The target is a bacteriocin immunity protein from Enterobacterales.

Target sequence: MSREELVNYLEYLINKYVPSEKKEVFSSRLSKDDIPVKDILSDFNELAVDSIEDADGALIRDIYFHFC

Starting nanobody, numbered sequentially along the chain: QVQLVESGGGSVQAGGSLRLSCAASGTISSIFEYGWFRQAPGKEREGVAALDLKYGRTYYADSVKGRFTVSLDNAKNTVYLQMNSLKPEDTALYYCAAVDKSRKKYMMEGNVSYWGQGTQVTVSA

Predicted complex (target, then binder):
Amino acid sequence: MSREELVNYLEYLINKYVPSEKKEVFSSRLSKDDIPVKDILSDFNELAVDSIEDADGALIRDIYFHFC
Amino acid sequence: QVQLVESGGGSVQAGGSLRLSCAASGTISSIFEYGWFRQAPGKEREGVAALDLKYGRTYYADSVKGRFTVSLDNAKNTVYLQMNSLKPEDTALYYCAAVDKSRKKYMMEGNVSYWGQGTQVTVSA
């Protein structure tokens, strides 16, 4: 999984599930040289997990097992 | 309340195979997902494999894809990790993990509801 693919997937998840007032906090970490994937997914999980669609849950697990 | 008990660890030469078992007991009908994690000396614990019980999907770390297979025997309530083509870098303490439906979360280390005690796997060059 390339950095560009990772960023695109994380942006998709943030835009779909993170409340508007918190999107910038999540998105700002995507421009770091060393993207803190584990921290982003942990924060995401605390905030948005209750209504995640099946395909998006599979995507989250793929990201997690690749980078964490 | 769920208990997970791992077994099947041991020492093996590189290229060999081992099968880890994880016997689940208690209120296991509430389990949403099973997984395997490992921790090598001096390293953080990392995810190895997971099995989603609702959809039957499996997930693997890139380092083990094609070599390891996670599965469940429903009759025995036992989760397996079949490890083939073992390498010295697979040496670690392996943990069985389960996520309870009440957590409403996916398999990630911080979301694990129940951990086993761990079983040691040592792969010699």

All structures and binding changes here are computed predictions, with no measurement to confirm them.

## Mutant 1

Problem: The binder's CDR2 residue Tyr59 rests against the target's helical Ala58, Arg61, Asp62 and Phe65. What does Tyr59→Trp do?

Solution: It is predicted to be advantageous and becomes the working design. Tryptophan keeps those contacts and adds hydrogen bonds to the target's Asp62 and Ala58 backbone. Its larger ring probably covers this helix better.

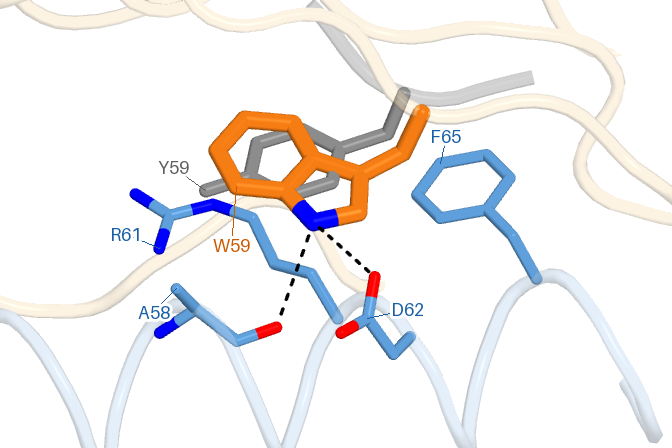
Tyr59→Trp beside target Ala58, Arg61, Asp62 and Phe65, with the old side chain gray, the new orange and the target's residues blue. Each close-up shows one of several predicted models, with close polar atoms joined by dashes; the text follows the consensus of the predictions, so the two can differ.

## Mutant 2

Problem: In CDR2, Arg57 grazes target Ala58. In CDR3, Tyr106 lies against target Ile52, Gly57, Ile60 and Arg61, and Glu109 hydrogen-bonds through backbone to target Tyr64. How does Arg57→Lys/Tyr106→Met/Glu109→Lys fare?

Solution: By the model, it is much less likely to bind, and no reliable complex emerges. Losing the aromatic ring or reversing the charge at 109 could be responsible.

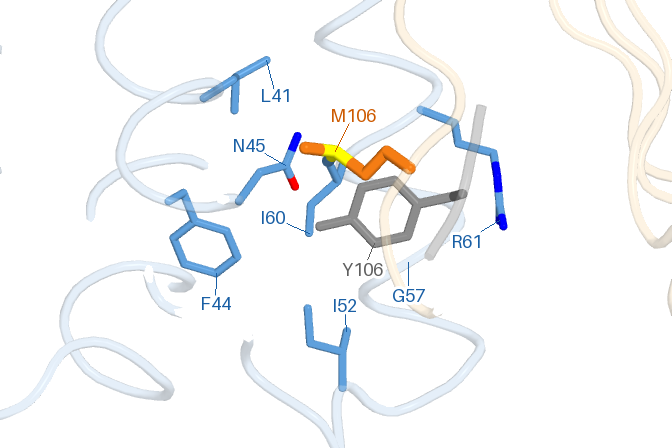
Tyr106→Met with target residues including Ile52, Gly57, Ile60 and Arg61.

## Mutant 3

Problem: Trp59 covers the target helix, Glu109 bonds to target Tyr64, and CDR3's Asn111 hydrogen-bonds to target Asn45. What follows from Trp59→Tyr/Glu109→Pro/Asn111→Asp?

Solution: The combination is predicted to be severely damaging, leaving the binder's placement uncertain. Besides giving up tryptophan's hydrogen bonds, it may distort CDR3, since proline restricts the backbone.

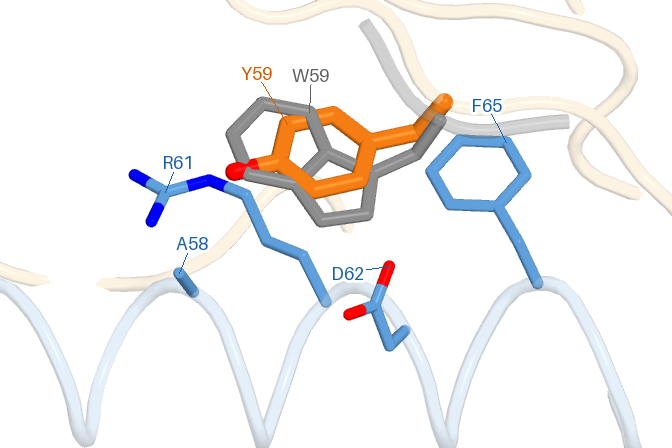
Trp59→Tyr beside target Ala58, Arg61, Asp62 and Phe65.

## Mutant 4

Problem: Glu109's link to target Tyr64 runs through backbone. What happens with Glu109→Phe alone?

Solution: Binding becomes far less likely, by the model, which finds no dependable arrangement. A backbone bond does not explain this. Perhaps a bulky ring fits poorly near target Lys38, which formed a salt bridge with the glutamate in the starting design.

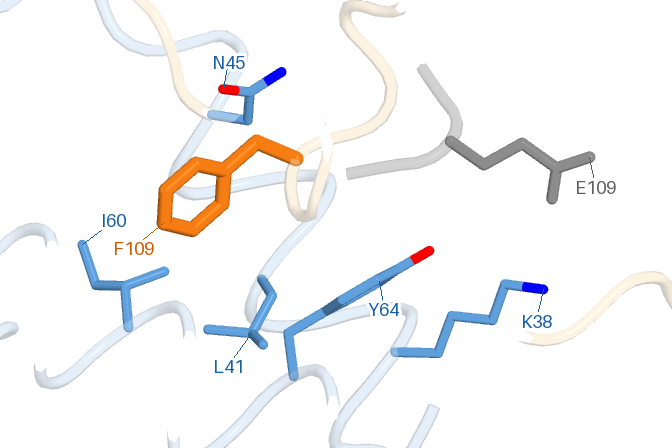
Glu109→Phe, laid onto the working design's pose, near target Lys38, Leu41 and Tyr64.

## Mutant 5

Problem: Binder Arg57 only brushes target Ala58. What is the effect of Arg57→Ile?

Solution: It is predicted to be highly damaging, with no trustworthy docking. So slight a contact cannot account for that, though a branched, nonpolar side chain might suit CDR2 poorly here.

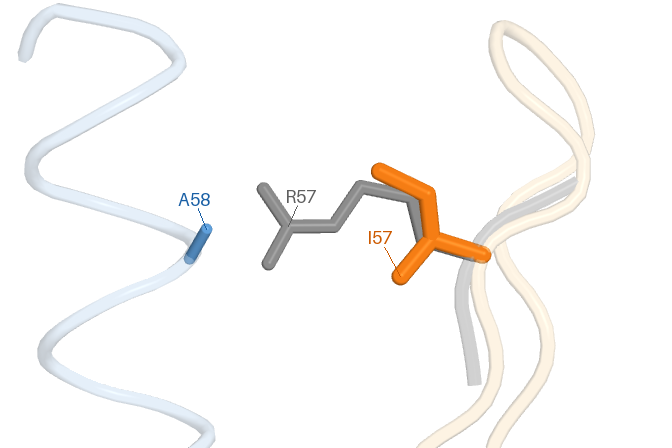
Arg57→Ile beside target Ala58.

## Mutant 6

Problem: In CDR2, Asp52 skims target Arg61, while Lys54 forms a salt bridge and Tyr55 a hydrogen bond with target Asp54. How does Asp52→Ser/Lys54→His/Tyr55→Ser compare?

Solution: This mutant is less likely to bind, by the model. None of the new residues holds a steady contact. Losing two charges that complement the target may matter, but no mutation is isolated.

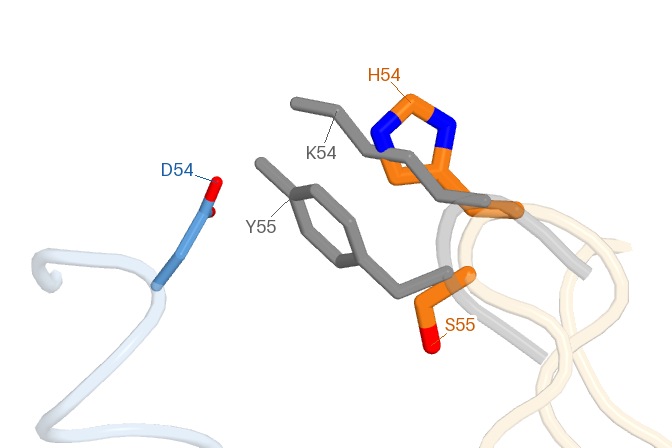
Lys54→His and Tyr55→Ser beside target Asp54.

## Mutant 7

Problem: In CDR3, Lys105 hydrogen-bonds to the target's Asn45 backbone, Tyr106 covers the patch around target Ile60, and Met108 touches target Leu41 and Tyr64. What does Lys105→Pro/Tyr106→Leu/Met108→Leu do?

Solution: It is predicted to be very damaging, and the complex cannot be placed with confidence. Leucines preserve hydrophobicity but perhaps not the necessary shape, and proline cannot donate lysine's hydrogen bond.

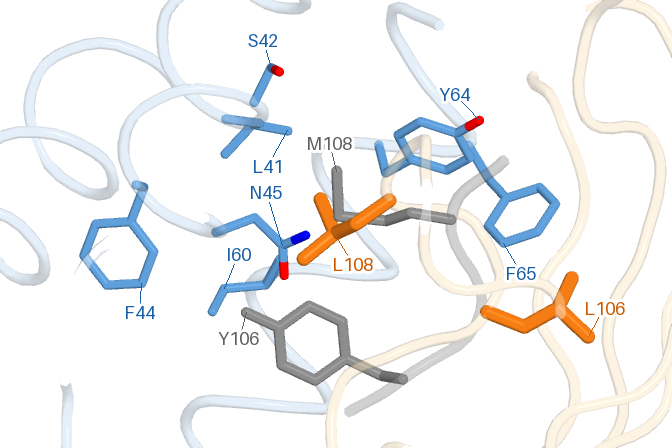
Tyr106→Leu and Met108→Leu, laid onto the working design's pose, near target Leu41, Ile60 and Tyr64.

## Mutant 8

Problem: Glu33 in CDR1 lies against target Arg61 in a salt bridge. What comes of Glu33→Thr?

Solution: The model makes this mutant far less likely to bind and gives no convincing complex. Short, neutral threonine cannot replace the salt bridge, which suggests that this charge pair anchors the interface.

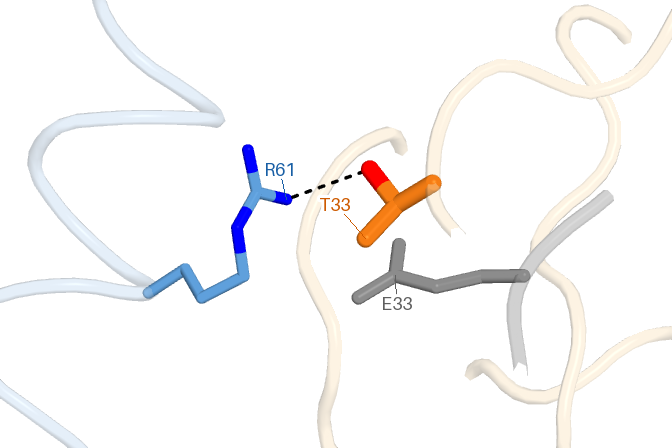
Glu33→Thr beside target Arg61.

## Mutant 9

Problem: Binder Tyr55 bonds to target Asp54, Trp59 to target Ala58 and Asp62, and Glu109 to target Tyr64. How does Tyr55→Asn/Trp59→Tyr/Glu109→Ala fare?

Solution: The set is predicted to be damaging. Ala109 keeps the backbone bond, Asn55 has no lasting contact, and Tyr59 packs without tryptophan's hydrogen bonds. Undoing the gain at 59 probably contributes.

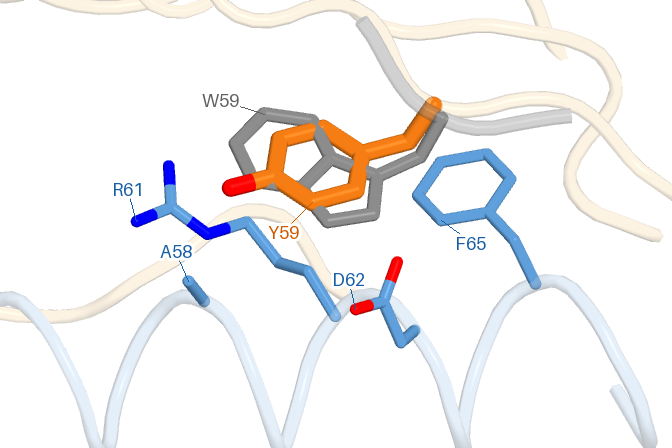
Trp59→Tyr with target Ala58, Arg61, Asp62 and Phe65.

## Mutant 10

Problem: Binder Glu33 pairs with target Arg61, which Asp52 grazes and Tyr106 leans on. What results from Glu33→Asp/Asp52→Pro/Tyr106→Asn?

Solution: It is much less likely to bind, by the model, and has no reliable pose. A shorter acid, a lost charge and a lost ring plausibly dismantle the arginine's surroundings together.

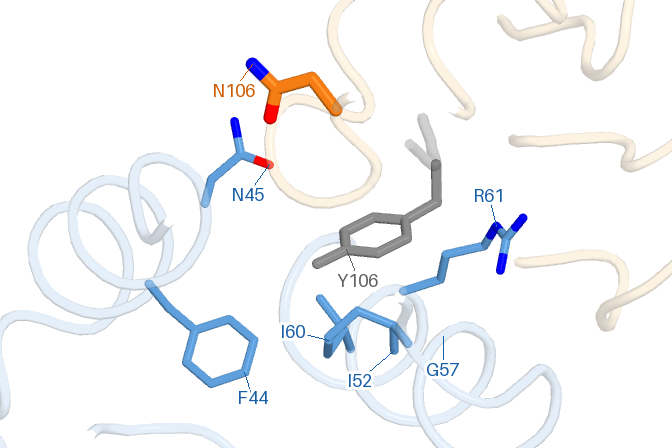
Tyr106→Asn, laid onto the working design's pose, near target Ile52, Gly57, Ile60 and Arg61.

## Mutant 11

Problem: Binder Arg57 brushes target Ala58, while CDR3's Lys104 and Ser113 make no steady target contact. What does Arg57→Lys/Lys104→Arg/Ser113→Ala do?

Solution: These mutations are predicted to be advantageous and enter the working design. Lys57 still just brushes Ala58, and Ala113 remains uninvolved. Arg104 hydrogen-bonds to the target backbone at Asn45 and loop residues Ala48 and Asp50. Its guanidinium group, able to reach several carbonyls, is the likeliest contributor, though it is not tested alone.

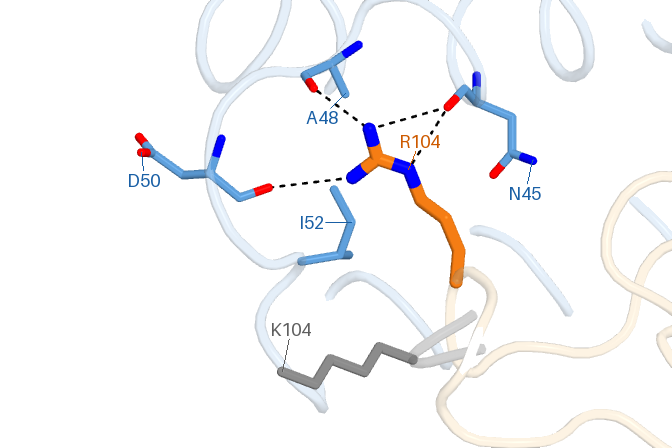
Lys104→Arg beside target Asn45, Ala48, Asp50 and Ile52.

## Mutant 12

Problem: CDR2's Thr58 has no steady partner, Trp59 covers the target helix, and Arg104 holds the target loop. How does Thr58→Glu/Trp59→Tyr/Arg104→Lys compare?

Solution: Binding is less likely, by the model. Glu58 and Lys104 make no lasting contact, and Tyr59 only packs. Binder Lys57 gains a salt bridge to target Asp62, apparently too little to offset the lost hydrogen bonds.

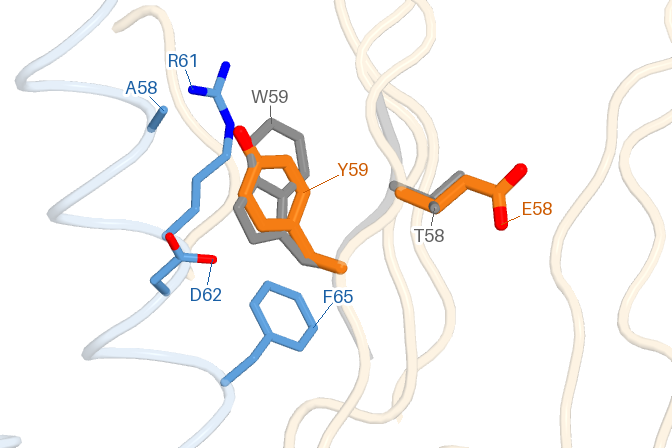
Thr58→Glu and Trp59→Tyr near target Ala58, Arg61, Asp62 and Phe65.

## Mutant 13

Problem: Binder Lys54 pairs with target Asp54. Tyr106 now hydrogen-bonds to target Asn45 as well as packing, and Glu109 engages target Lys38 and Tyr64. What follows from Lys54→Arg/Tyr106→Trp/Glu109→Pro?

Solution: The change is predicted to be strongly damaging. Arg54 sits near the like-charged target Arg61, Trp106 reaches target Phe44 but loses Asn45 and Gly57, and Pro109 merely touches Tyr64. Arg104 also loses two backbone bonds. Repulsion and a shifted CDR3 may both contribute.

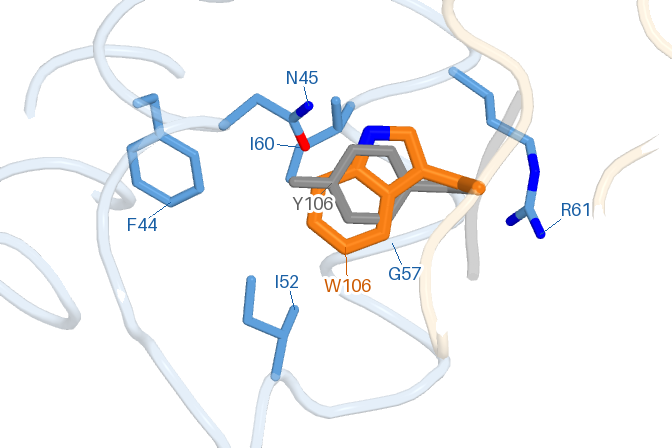
Tyr106→Trp with target Phe44, Asn45, Ile52, Gly57, Ile60 and Arg61.

## Mutant 14

Problem: CDR1's Ser30 and CDR3's Arg103 have no steady target contact, while Tyr55 touches and hydrogen-bonds to target Asp54. What does Ser30→Asn/Tyr55→Ser/Arg103→Lys do?

Solution: This mutant is more likely to bind, by the model, and becomes the working design. None of the new residues steadily touches the target, although binder framework Arg45 gains a backbone hydrogen bond to target Lys38. The contacts do not clearly explain the gain, but Tyr55 appears dispensable.

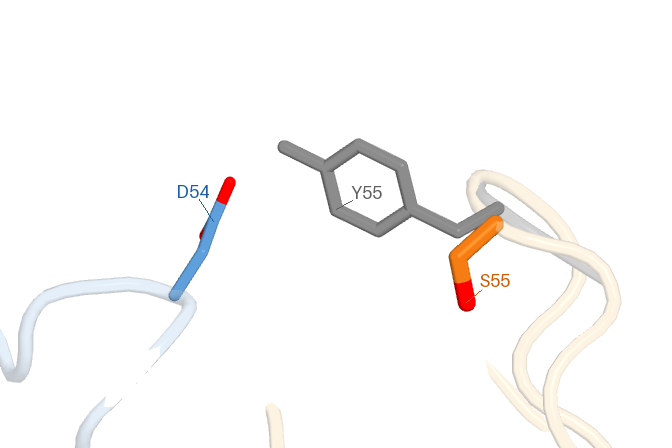
Tyr55→Ser beside target Asp54.

## Mutant 15

Problem: Trp59 and CDR3's Met107 both touch target Phe65, and Asn111 bonds to target Asn45. How does Trp59→Tyr/Met107→Tyr/Asn111→Asp fare?

Solution: It is predicted to be severely damaging. Tyr59 loses target Ala58 and its hydrogen bond to Asp62, which binder Lys57 now pairs with. Tyr107 and Asp111 both reach target Arg61, while binder Asp52 loses its salt bridge there. Framework Gly47 releases target Cys68, and Arg104 its bond to Ala48. The new contacts seem to displace more useful ones.

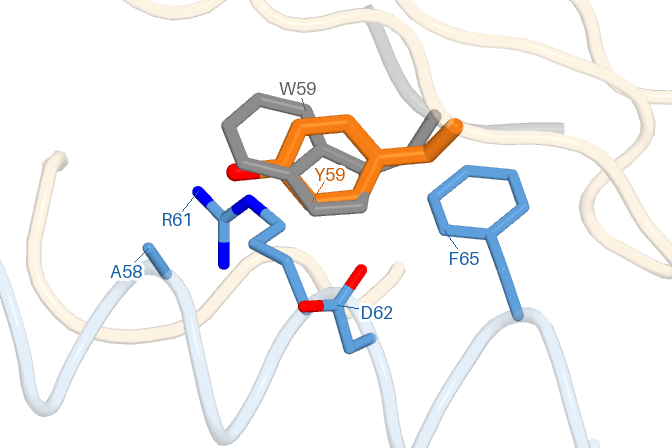
Trp59→Tyr next to target Ala58, Arg61, Asp62 and Phe65.

## Mutant 16

Problem: Binder Glu33 pairs with target Arg61, Lys105 grazes that arginine, and Trp59 spans the surrounding helix. What comes of Glu33→Tyr/Trp59→Ile/Lys105→Glu?

Solution: By the model, binding is far less likely. Tyr33 hydrogen-bonds to Arg61 without a balancing charge, Ile59 reaches only Arg61 and Phe65, and Glu105 skims target Ile52. Binder Gly47, Arg104 and Tyr106 each lose a contact. The missing salt bridge and reduced helix coverage are plausible causes.

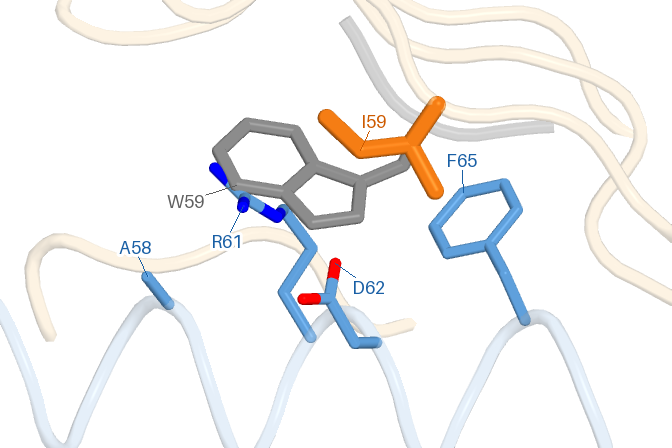
Trp59→Ile beside target Ala58, Arg61, Asp62 and Phe65.

## Mutant 17

Problem: Binder Glu33 pairs with target Arg61, Met108 rests on target Leu41, Asn45 and Tyr64, and Asn111 bonds to Asn45. What results from Glu33→Gln/Met108→Gln/Asn111→Pro?

Solution: The trio is predicted to be highly damaging, and no credible complex forms. Neutralizing the acid, putting an amide against leucine and stiffening CDR3 could each contribute.

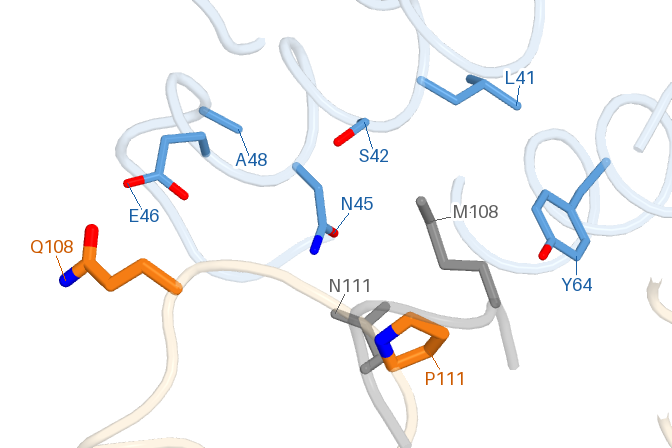
Met108→Gln and Asn111→Pro, laid onto the working design's pose, near target Leu41, Asn45 and Tyr64.

## What the target wants

Mutant 14 is the best design overall. By the model, it is far more likely to bind than the start, and its interface is confidently predicted. It carries Ser30→Asn/Tyr55→Ser/Arg57→Lys/Tyr59→Trp/Arg103→Lys/Lys104→Arg/Ser113→Ala.

Final sequence: QVQLVESGGGSVQAGGSLRLSCAASGTISNIFEYGWFRQAPGKEREGVAALDLKSGKTWYADSVKGRFTVSLDNAKNTVYLQMNSLKPEDTALYYCAAVDKSKRKYMMEGNVAYWGQGTQVTVSA

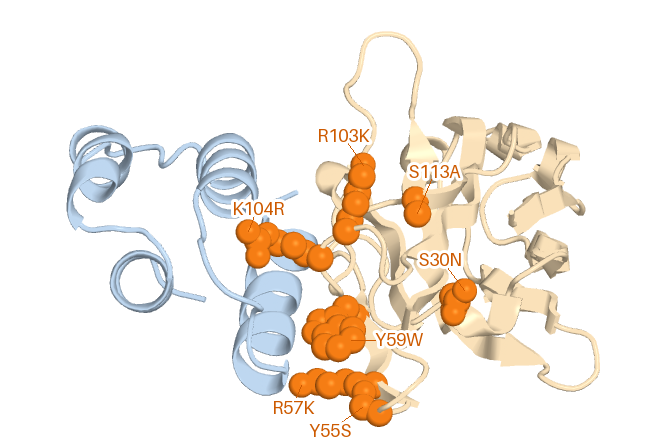
The final complex, with the target pale blue, the binder pale orange and side chains that differ from the start as orange spheres.

The predictions favor acids at binder positions 33 and 52 around target Arg61, tryptophan at 59 over the target helix from Ala58 to Phe65, and arginine at 104 against the backbone of target Asn45, Ala48 and Asp50. They also favor keeping Tyr106 on the Ile52 and Ile60 patch, flexible hydrophobic methionines at 107 and 108 against Phe65, Leu41 and Tyr64, and Asn111 beside target Asn45. Binder Lys54 and Glu109 complement target Asp54 and Lys38.

Single mutations argue against threonine at 33, isoleucine at 57 and phenylalanine at 109, and for tryptophan over tyrosine at 59. The other preferences rest on contacts and combined mutations, so they are less certain, as are the warnings against replacing Tyr106 or putting proline into CDR3.